# Refining a minibinder against a DUF3806 domain-containing protein

The target is a DUF3806 domain-containing protein from unclassified Agarivorans.

Target sequence: MDNQQFSTLMAETAEDAVNFIESTSSERPDYSLTSLALVDQLIESLSTQHLDEKEMFTYSYMLGAYLGEVYKKQAGGEWLFIEETEDEPPQTFFKNGERSIAFPGKVYHALFGQEEITMSEYIEQLLED

Starting binder sequence: GKKFSDLTPKQYRSILFKLMVTARKLVKNYGFKNSKEFMEVFLKELFAQNPDIKEMYENDPDFRKQVRKDGIGLYEFYKAN

Here is the predicted structure of the unmutated complex.
């Protein structure tokens, strides 16, 4: 999958997150920084549930795509897909200058209860840096 | 060959990525009558793009069960969204 195809997939996956959040909260997120509160609320709700690995993956991937699109709107950058090798699985990064950010991985850890800060706070920190 | 029981969670998430991309593409581009119709097309497309997944599917009953379960779950998720 080339980078342009991947960027399209990620933008469309972010829109999947928009539709899901609207269906569960009746508020449609608009890719603003303020909309990240809806992501935070959803992650908090999901983190109290027993999610199987497919659910963990699906939620983390679509919400990670949304975070990346919000960040892209503020700071620019591009999605980077690293194809799998014999030793490494395929990887999803968002690249901005020298920085490579694994947004889906960040959400995955938040859903698993391994993050001390919200995704709103995380994006704010990235933008201040 | 590799067995399903030998996959780490990270390795299975890599397979889930391939399942997701395939399922999403199919549901967004086609109308399916039910999950059985979806599953037939899904496995065909998945195997055409991923020969290693095909091999494990054909040789590992636990992997077959998991892939079918996850494929149905992805179908239902993307159909609703």
């Amino acid at each position: 999958m080339d980078n342009q195809q991947f960027s399209t997939l990620m933008a469309e996956t972010a829109e999947d997150a928009v539709n899901f959040i609207e269906s569960t909260s009746s508020e449609r997120p608009d890719y603003s920084l303020t909309s990240l509160a809806l992501v935070d609320q959803l992650i908090e709700s999901l983190s109290t549930q027993h999610l199987d690995e497919k659910e963990m993956f699906t939620y983390s991937y679509m919400l990670g795509a949304y975070l990346g699109e919000v960040y892209k709107k503020q700071a620019g950058g591009e999605w980077l897909f690293i194809e799998e090798t014999e030793d490494e699985p395929p990887q999803t990064f968002f690249k901005n200058g020298e920085r490579s950010i694994a947004f889906p991985g960040k959400v995955y850890h938040a859903l698993f209860g391994q993050e001390e800060i919200t995704m709103s706070e995380y994006i704010e920190q990235l933008l201040e840096d | 060959g590799k067995k399903f029981s030998d996959l780490t969670p990270k390795q299975y998430r890599s397979i889930l990525f391939k399942l997701m991309v395939t399922a999403r593409k199919l549901v967004k581009n086609y109308g399916f009558k039910n999950s059985k119709e979806f599953m037939e097309v899904f496995l065909k497309e998945l195997f055409a793009q991923n020969p290693d997944i095909k091999e494990m599917y054909e040789n590992d009953p636990d992997f077959r069960k998991q892939v079918r379960k996850d494929g149905i779950g992805l179908y239902e998720f993307y159909k609703a969204n």

All structures and binding outcomes here come from computed predictions, not measurements.

## Round 1: R24N

The reference is the best design so far, initially the starting binder. Its R24, in helix 1, forms salt bridges with target E12 and D16, lies against E12 and hydrogen-bonds to that residue's backbone. Should the binder carry R24N, its predicted affinity falls. Asparagine makes only a hydrogen bond to D16, probably lacking the reach and charge to engage both acids.

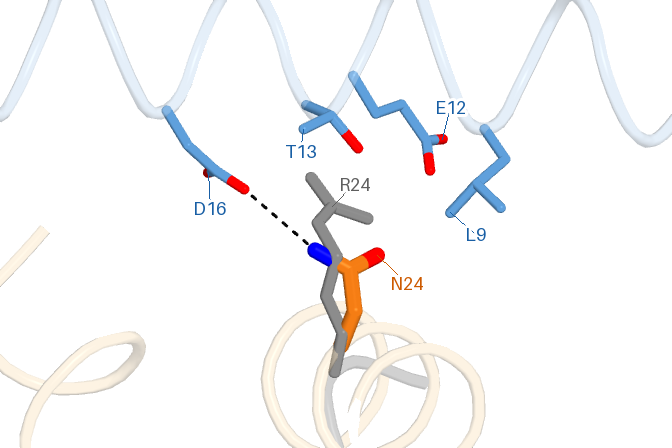
R24N near target L9, E12, T13 and D16, with the old side chain gray, the new one orange and target residues blue. Dashes in these pictures mark polar contacts in a single prediction; the text counts only contacts that most of the models share.

## Round 2: L16A

Binder L16, in helix 1, rests against target E53, K54 and F57. The predicted outcome of L16A is a large loss of binding. The variant cannot be placed reliably on the target, which suggests that alanine leaves an important hydrophobic space unfilled.

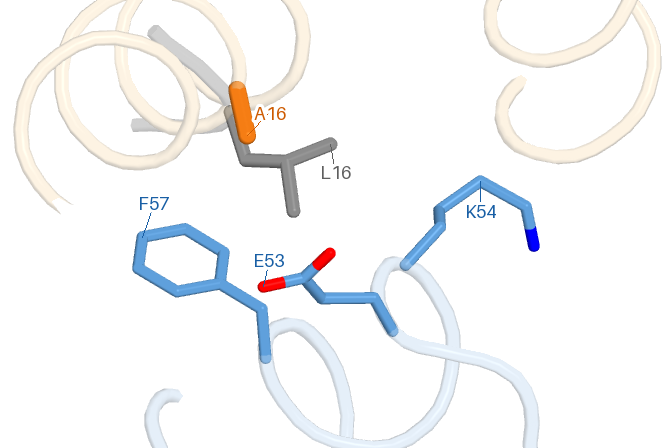
L16A beside target E53, K54 and F57.

## Round 3: S14V

Binder S14, also in helix 1, meets target loop residue P89. The S14V form is predicted to perform worse than the reference. Valine touches P90 as well as P89, so added contact is no guarantee of a gain. Its branched shape may fit poorly beside this loop.

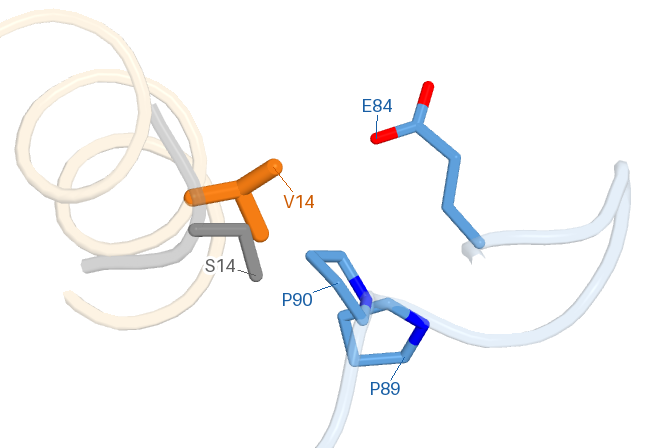
S14V with target E84, P89 and P90.

## Round 4: Y78F

Binder Y78, in helix 4, grazes target D16. Here is what Y78F does: it lowers predicted affinity. Phenylalanine lacks the hydroxyl but grazes D16 just as tyrosine does, so the contacts leave the loss unexplained.

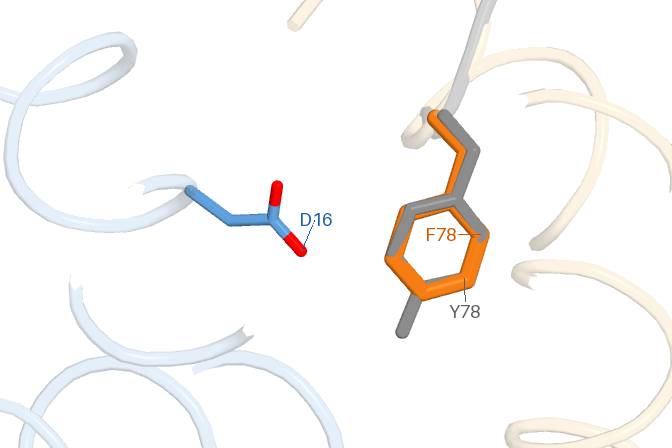
Y78F next to target D16.

## Round 5: R24M

The R24M variant replaces the arginine that pairs with target E12 and D16. It is predicted to be a weaker binder than the reference. Methionine lies along target L9, E12 and T13 but forms no salt bridges. Together with asparagine, it suggests that length or polarity alone cannot substitute for positive charge here.

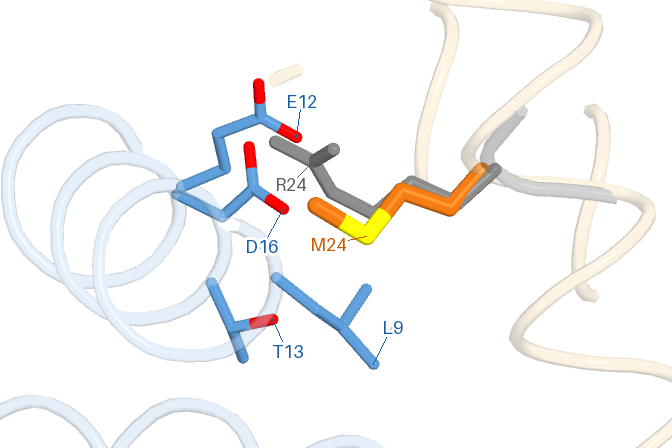
R24M among target L9, E12, T13 and D16.

## Round 6: S14D

Consider S14D, at the binder serine touching target P89, which worsens predicted binding. Like valine, aspartate reaches both P89 and P90. Since a nonpolar and an acidic replacement both lose, serine's small size or its hydroxyl may be what suits the site.

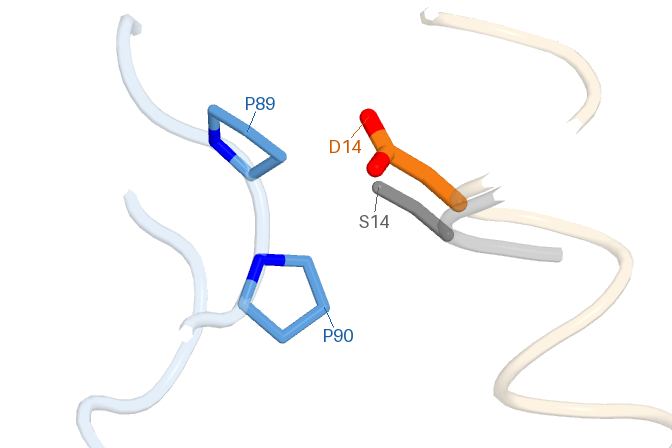
S14D beside target P89 and P90.

## Round 7: Y12D

Binder Y12, in helix 1, has only glancing contact with target E53. With Y12D, affinity is expected to fall. Aspartate makes no lasting target contact, and neighboring binder R13 loses its salt bridge to E53. The new negative charge may repel E53 or draw the arginine away.

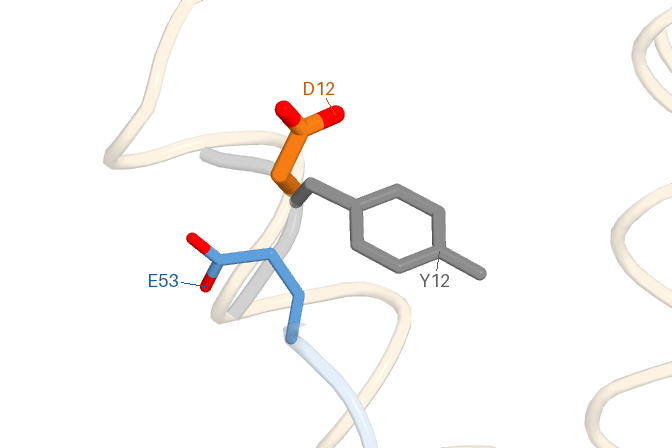
Y12D near target E53.

## Round 8: L16V+R24M+Y78F

In the reference, L16 sits against target E53, K54 and F57, R24 pairs with E12 and D16, and Y78 skims D16. The computed outcome of L16V+R24M+Y78F is a large loss. No dependable bound arrangement emerges. R24M and Y78F each lose alone and valine may underfill position 16, but their shares of the loss cannot be separated.

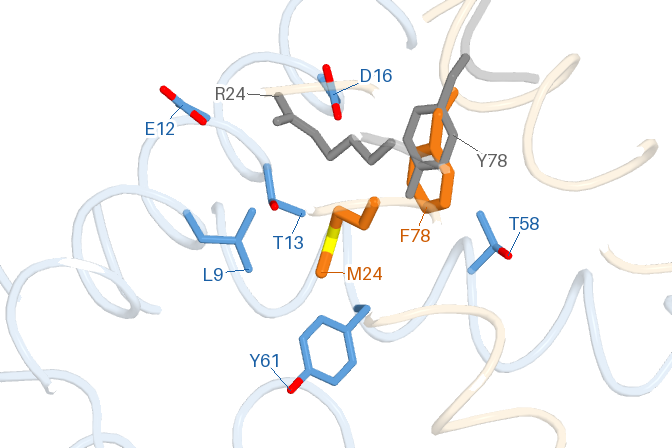
R24M and Y78F with target L9, E12, T13, D16, T58 and Y61.

## Round 9: F17N

Binder F17, in helix 1, nestles among target F57, Y61 and F81. The F17N form is predicted to perform far worse than the reference. Its placement on the target becomes uncertain, probably because a small polar amide cannot fill an aromatic pocket and is costly to bury there.

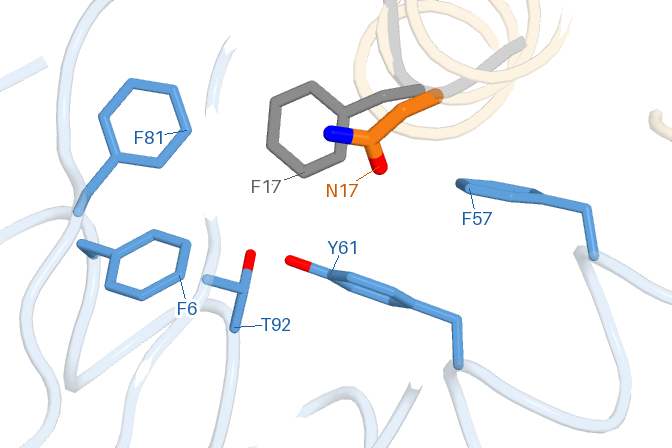
F17N laid onto the earlier design's pose, with target F6, F57, Y61, F81 and T92.

## Round 10: L16M

L16M replaces the binder leucine lying against target E53, K54 and F57. It lowers predicted affinity. Methionine keeps K54 and F57 but loses E53, while the salt bridge from binder R13 to E53 and the backbone hydrogen bond from binder N81 to target N19 disappear. Given the alanine result, this site seems to need leucine's shape as well as hydrophobic bulk.

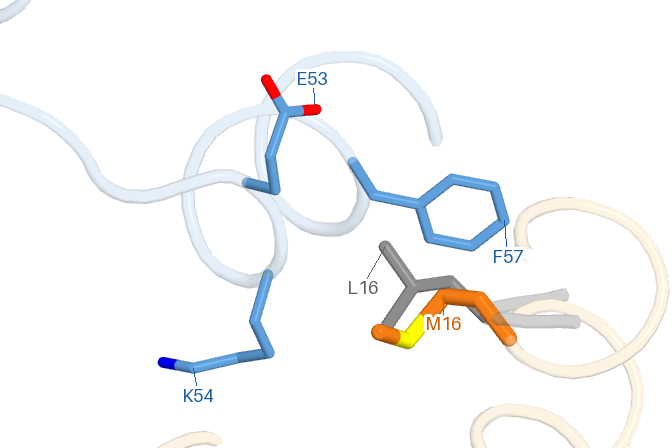
L16M against target E53, K54 and F57.

## Round 11: R13Q

Binder R13, in helix 1, contacts target E53 and Y108 and forms a salt bridge with E53. The R13Q variant is predicted to be the stronger binder and becomes the reference. Glutamine hydrogen-bonds to E53 instead. A shorter side chain may fit more easily here, outweighing the lost charge pair.

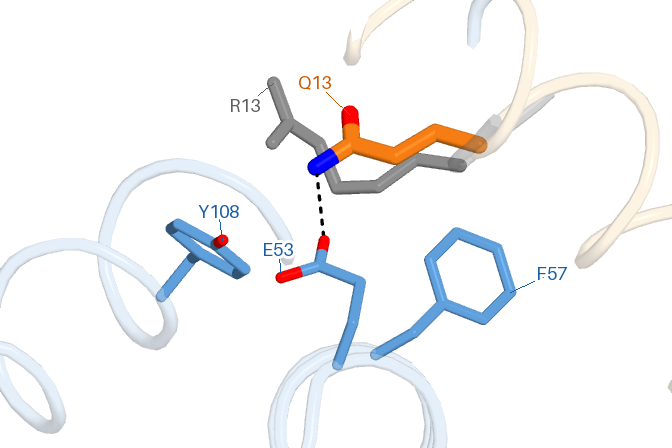
R13Q with target E53, F57 and Y108.

## Round 12: F4L

Consider F4L, in a binder loop where phenylalanine has no consistent target contact. It leaves predicted binding about the same, so the reference keeps F4. Leucine also stays clear of the target, which probably explains the indifference.

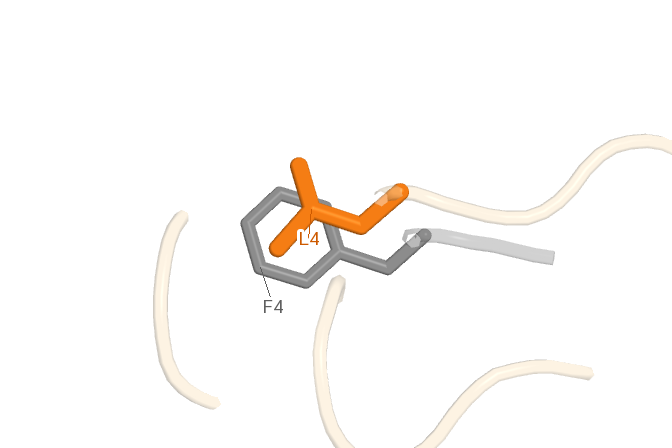
F4L, with no target residue close enough to be drawn.

## Round 13: L16Q+R24T+Y78R

Binder L16 meets target E53, K54 and F57, R24 bridges E12 and D16, and Y78 lightly brushes D16 and T58. Should the binder carry L16Q+R24T+Y78R, its predicted affinity falls sharply. The model finds no trustworthy binding position. Polarity at 16 and lost charge at 24 are plausible causes, though none of these replacements is tested alone.

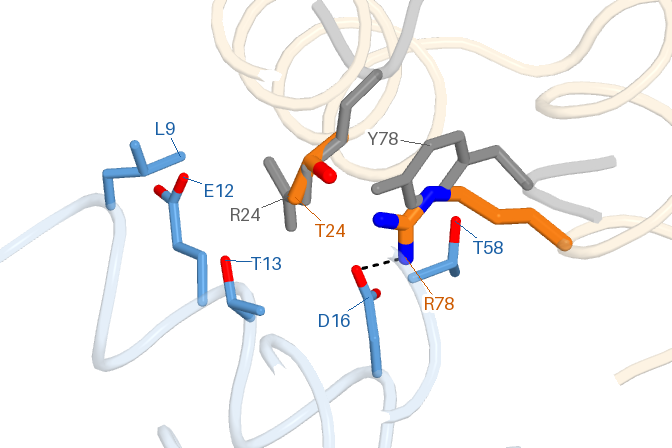
R24T and Y78R near target L9, E12, T13, D16 and T58.

## Round 14: G73Q

Binder G73, in helix 4, just reaches target K54. The predicted outcome of G73Q is a large loss. Glutamine presses against K54 and hydrogen-bonds to it, so the new contacts alone do not explain the drop. Glycine may leave room that the helix needs to approach the target.

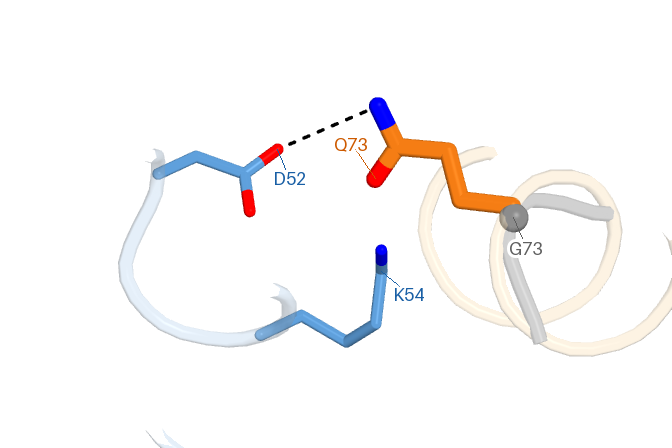
G73Q beside target D52 and K54.

## Round 15: L74K

Binder L74, in helix 4, leans on target K54. The L74K form is predicted to perform far worse than the reference. The new lysine hydrogen-bonds to target T58 but gives up the K54 contact. Leucine probably covers the hydrocarbon stem of K54, whereas lysine brings a like charge close to it.

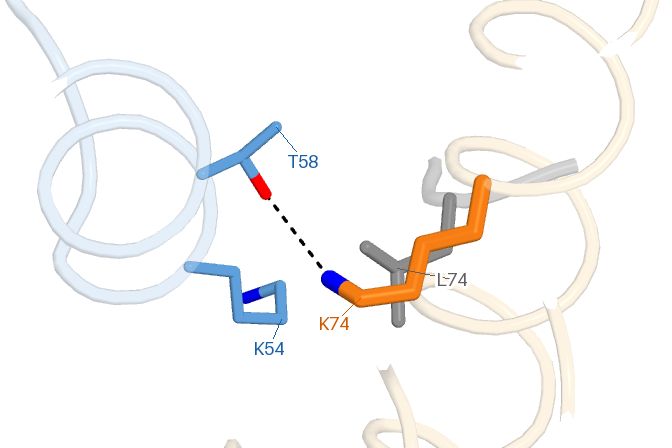
L74K with target K54 and T58.

## Round 16: M20F

Binder M20, in helix 1, lies against target F57 and Y61. Here is what M20F does: it raises predicted affinity, and it joins R13Q in the reference. Phenylalanine keeps both contacts and reaches target L9, while binder S14 gains contact with P90. A broad, rigid ring likely fills this aromatic surface better than flexible methionine.

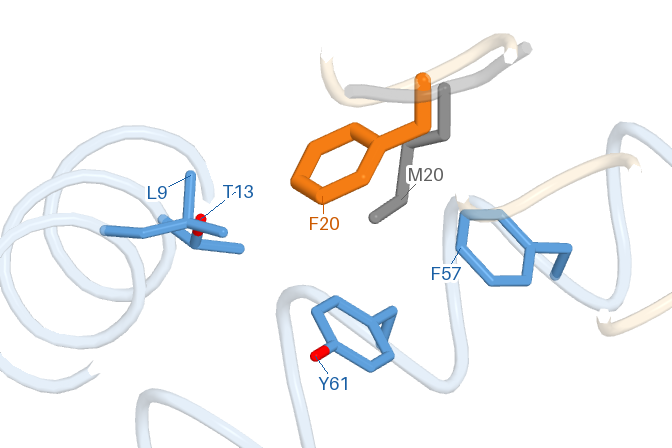
M20F among target L9, T13, F57 and Y61.

## Round 17: F77T

Binder F77, in helix 4, covers target F20, T58 and M62. The F77T variant is predicted to be by far the weaker binder. Threonine only grazes target K54 and T58. Binder S14 also loses target P90, and binder F20 loses target L9, suggesting that the large ring helps seat the whole binder.

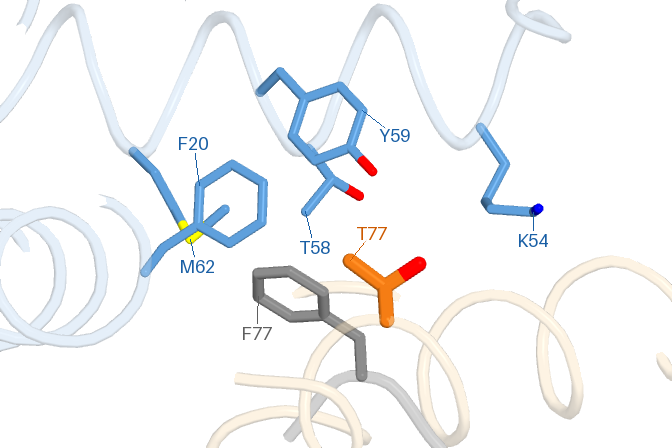
F77T near target F20, K54, T58, Y59 and M62.

## Round 18: K25F

Consider K25F, which replaces a helix 1 lysine that has no persistent target contact. Predicted binding hardly changes, and the reference keeps K25. The ring finds no steady partner on the target either, so its hydrophobic surface apparently goes unused.

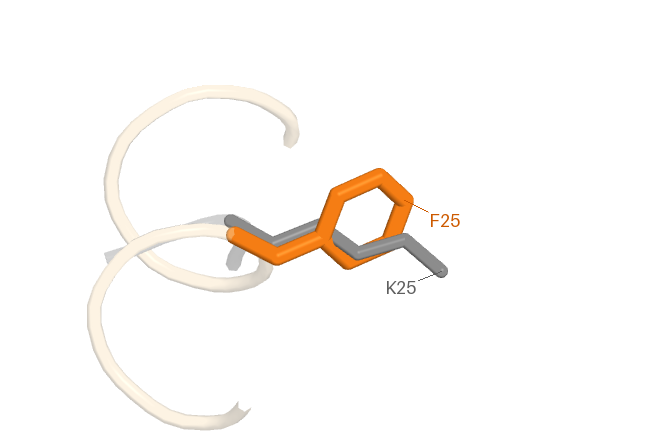
K25F, with no target residue near enough to be shown.

## Round 19: Q13E+K18H+Y78F

In the reference, Q13 hydrogen-bonds to target E53, including its backbone, and touches F57. Binder K18, in helix 1, forms a salt bridge with target E84, and Y78 now rests on D16. With Q13E+K18H+Y78F, predicted affinity rises, and all three replacements carry forward.

Binder E13 keeps F57 but loses the bonds to E53, H18 lies against E84 and hydrogen-bonds to it, and F78 only brushes D16. Binder F17 gains target P90 as S14 loses it, and binder F20 trades target L9 for T13 and T58. The aromatic core may be settling more snugly, but no single replacement can be credited. Indeed, Y78F alone lowers predicted affinity in the starting binder.

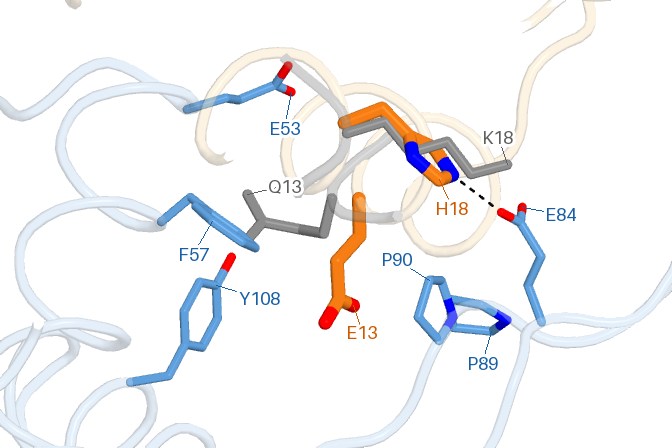
Q13E and K18H with target E53, F57, E84, P89, P90 and Y108.

## The resulting design

The best design carries R13E+K18H+M20F+Y78F relative to the start. It is predicted to bind far better than the starting binder, with a confidently modelled interface.

Final binder sequence: GKKFSDLTPKQYESILFHLFVTARKLVKNYGFKNSKEFMEVFLKELFAQNPDIKEMYENDPDFRKQVRKDGIGLYEFFKAN

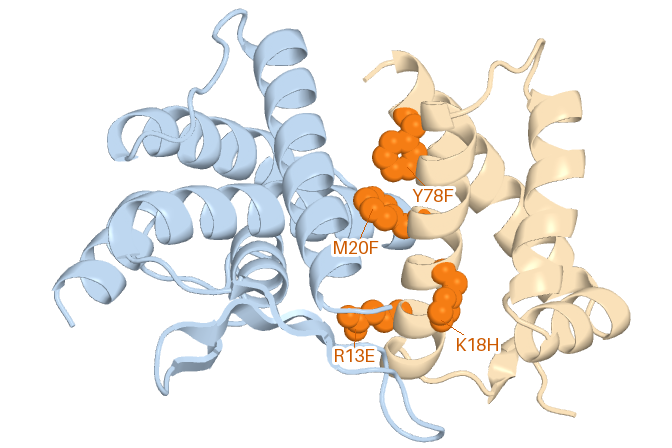
The final complex, with the target pale blue, the binder pale orange and side chains that differ from the start as orange spheres.

## What this target wants from a binder

The predictions favor a hydrophobic core shared between helices 1 and 4. In helix 1, that means leucine at 16 against target E53, K54 and F57, phenylalanine at 17 among F57, Y61 and F81, and phenylalanine at 20 against F57 and Y61. In helix 4, it means leucine at 74 on target K54, glycine beside it at 73, and phenylalanine at 77 over target F20, T58 and M62.

Around this core, the predictions favor arginine at 24 for acidic target E12 and D16, serine at 14 by P89, and tyrosine over aspartate at 12. Position 13 does better with glutamine than arginine, while E13, H18 and F78 are supported only as a set. Binder K10, K28, D70 and N81 contact target E88, D16, K54 and N19 respectively, though their importance is untested. The replacements tried at 4 and 25 make little difference.

The changes to avoid, by these predictions, are small or polar side chains in the core, added bulk at 14 or 73, lysine at 74 beside target K54, and loss of the positive charge at 24.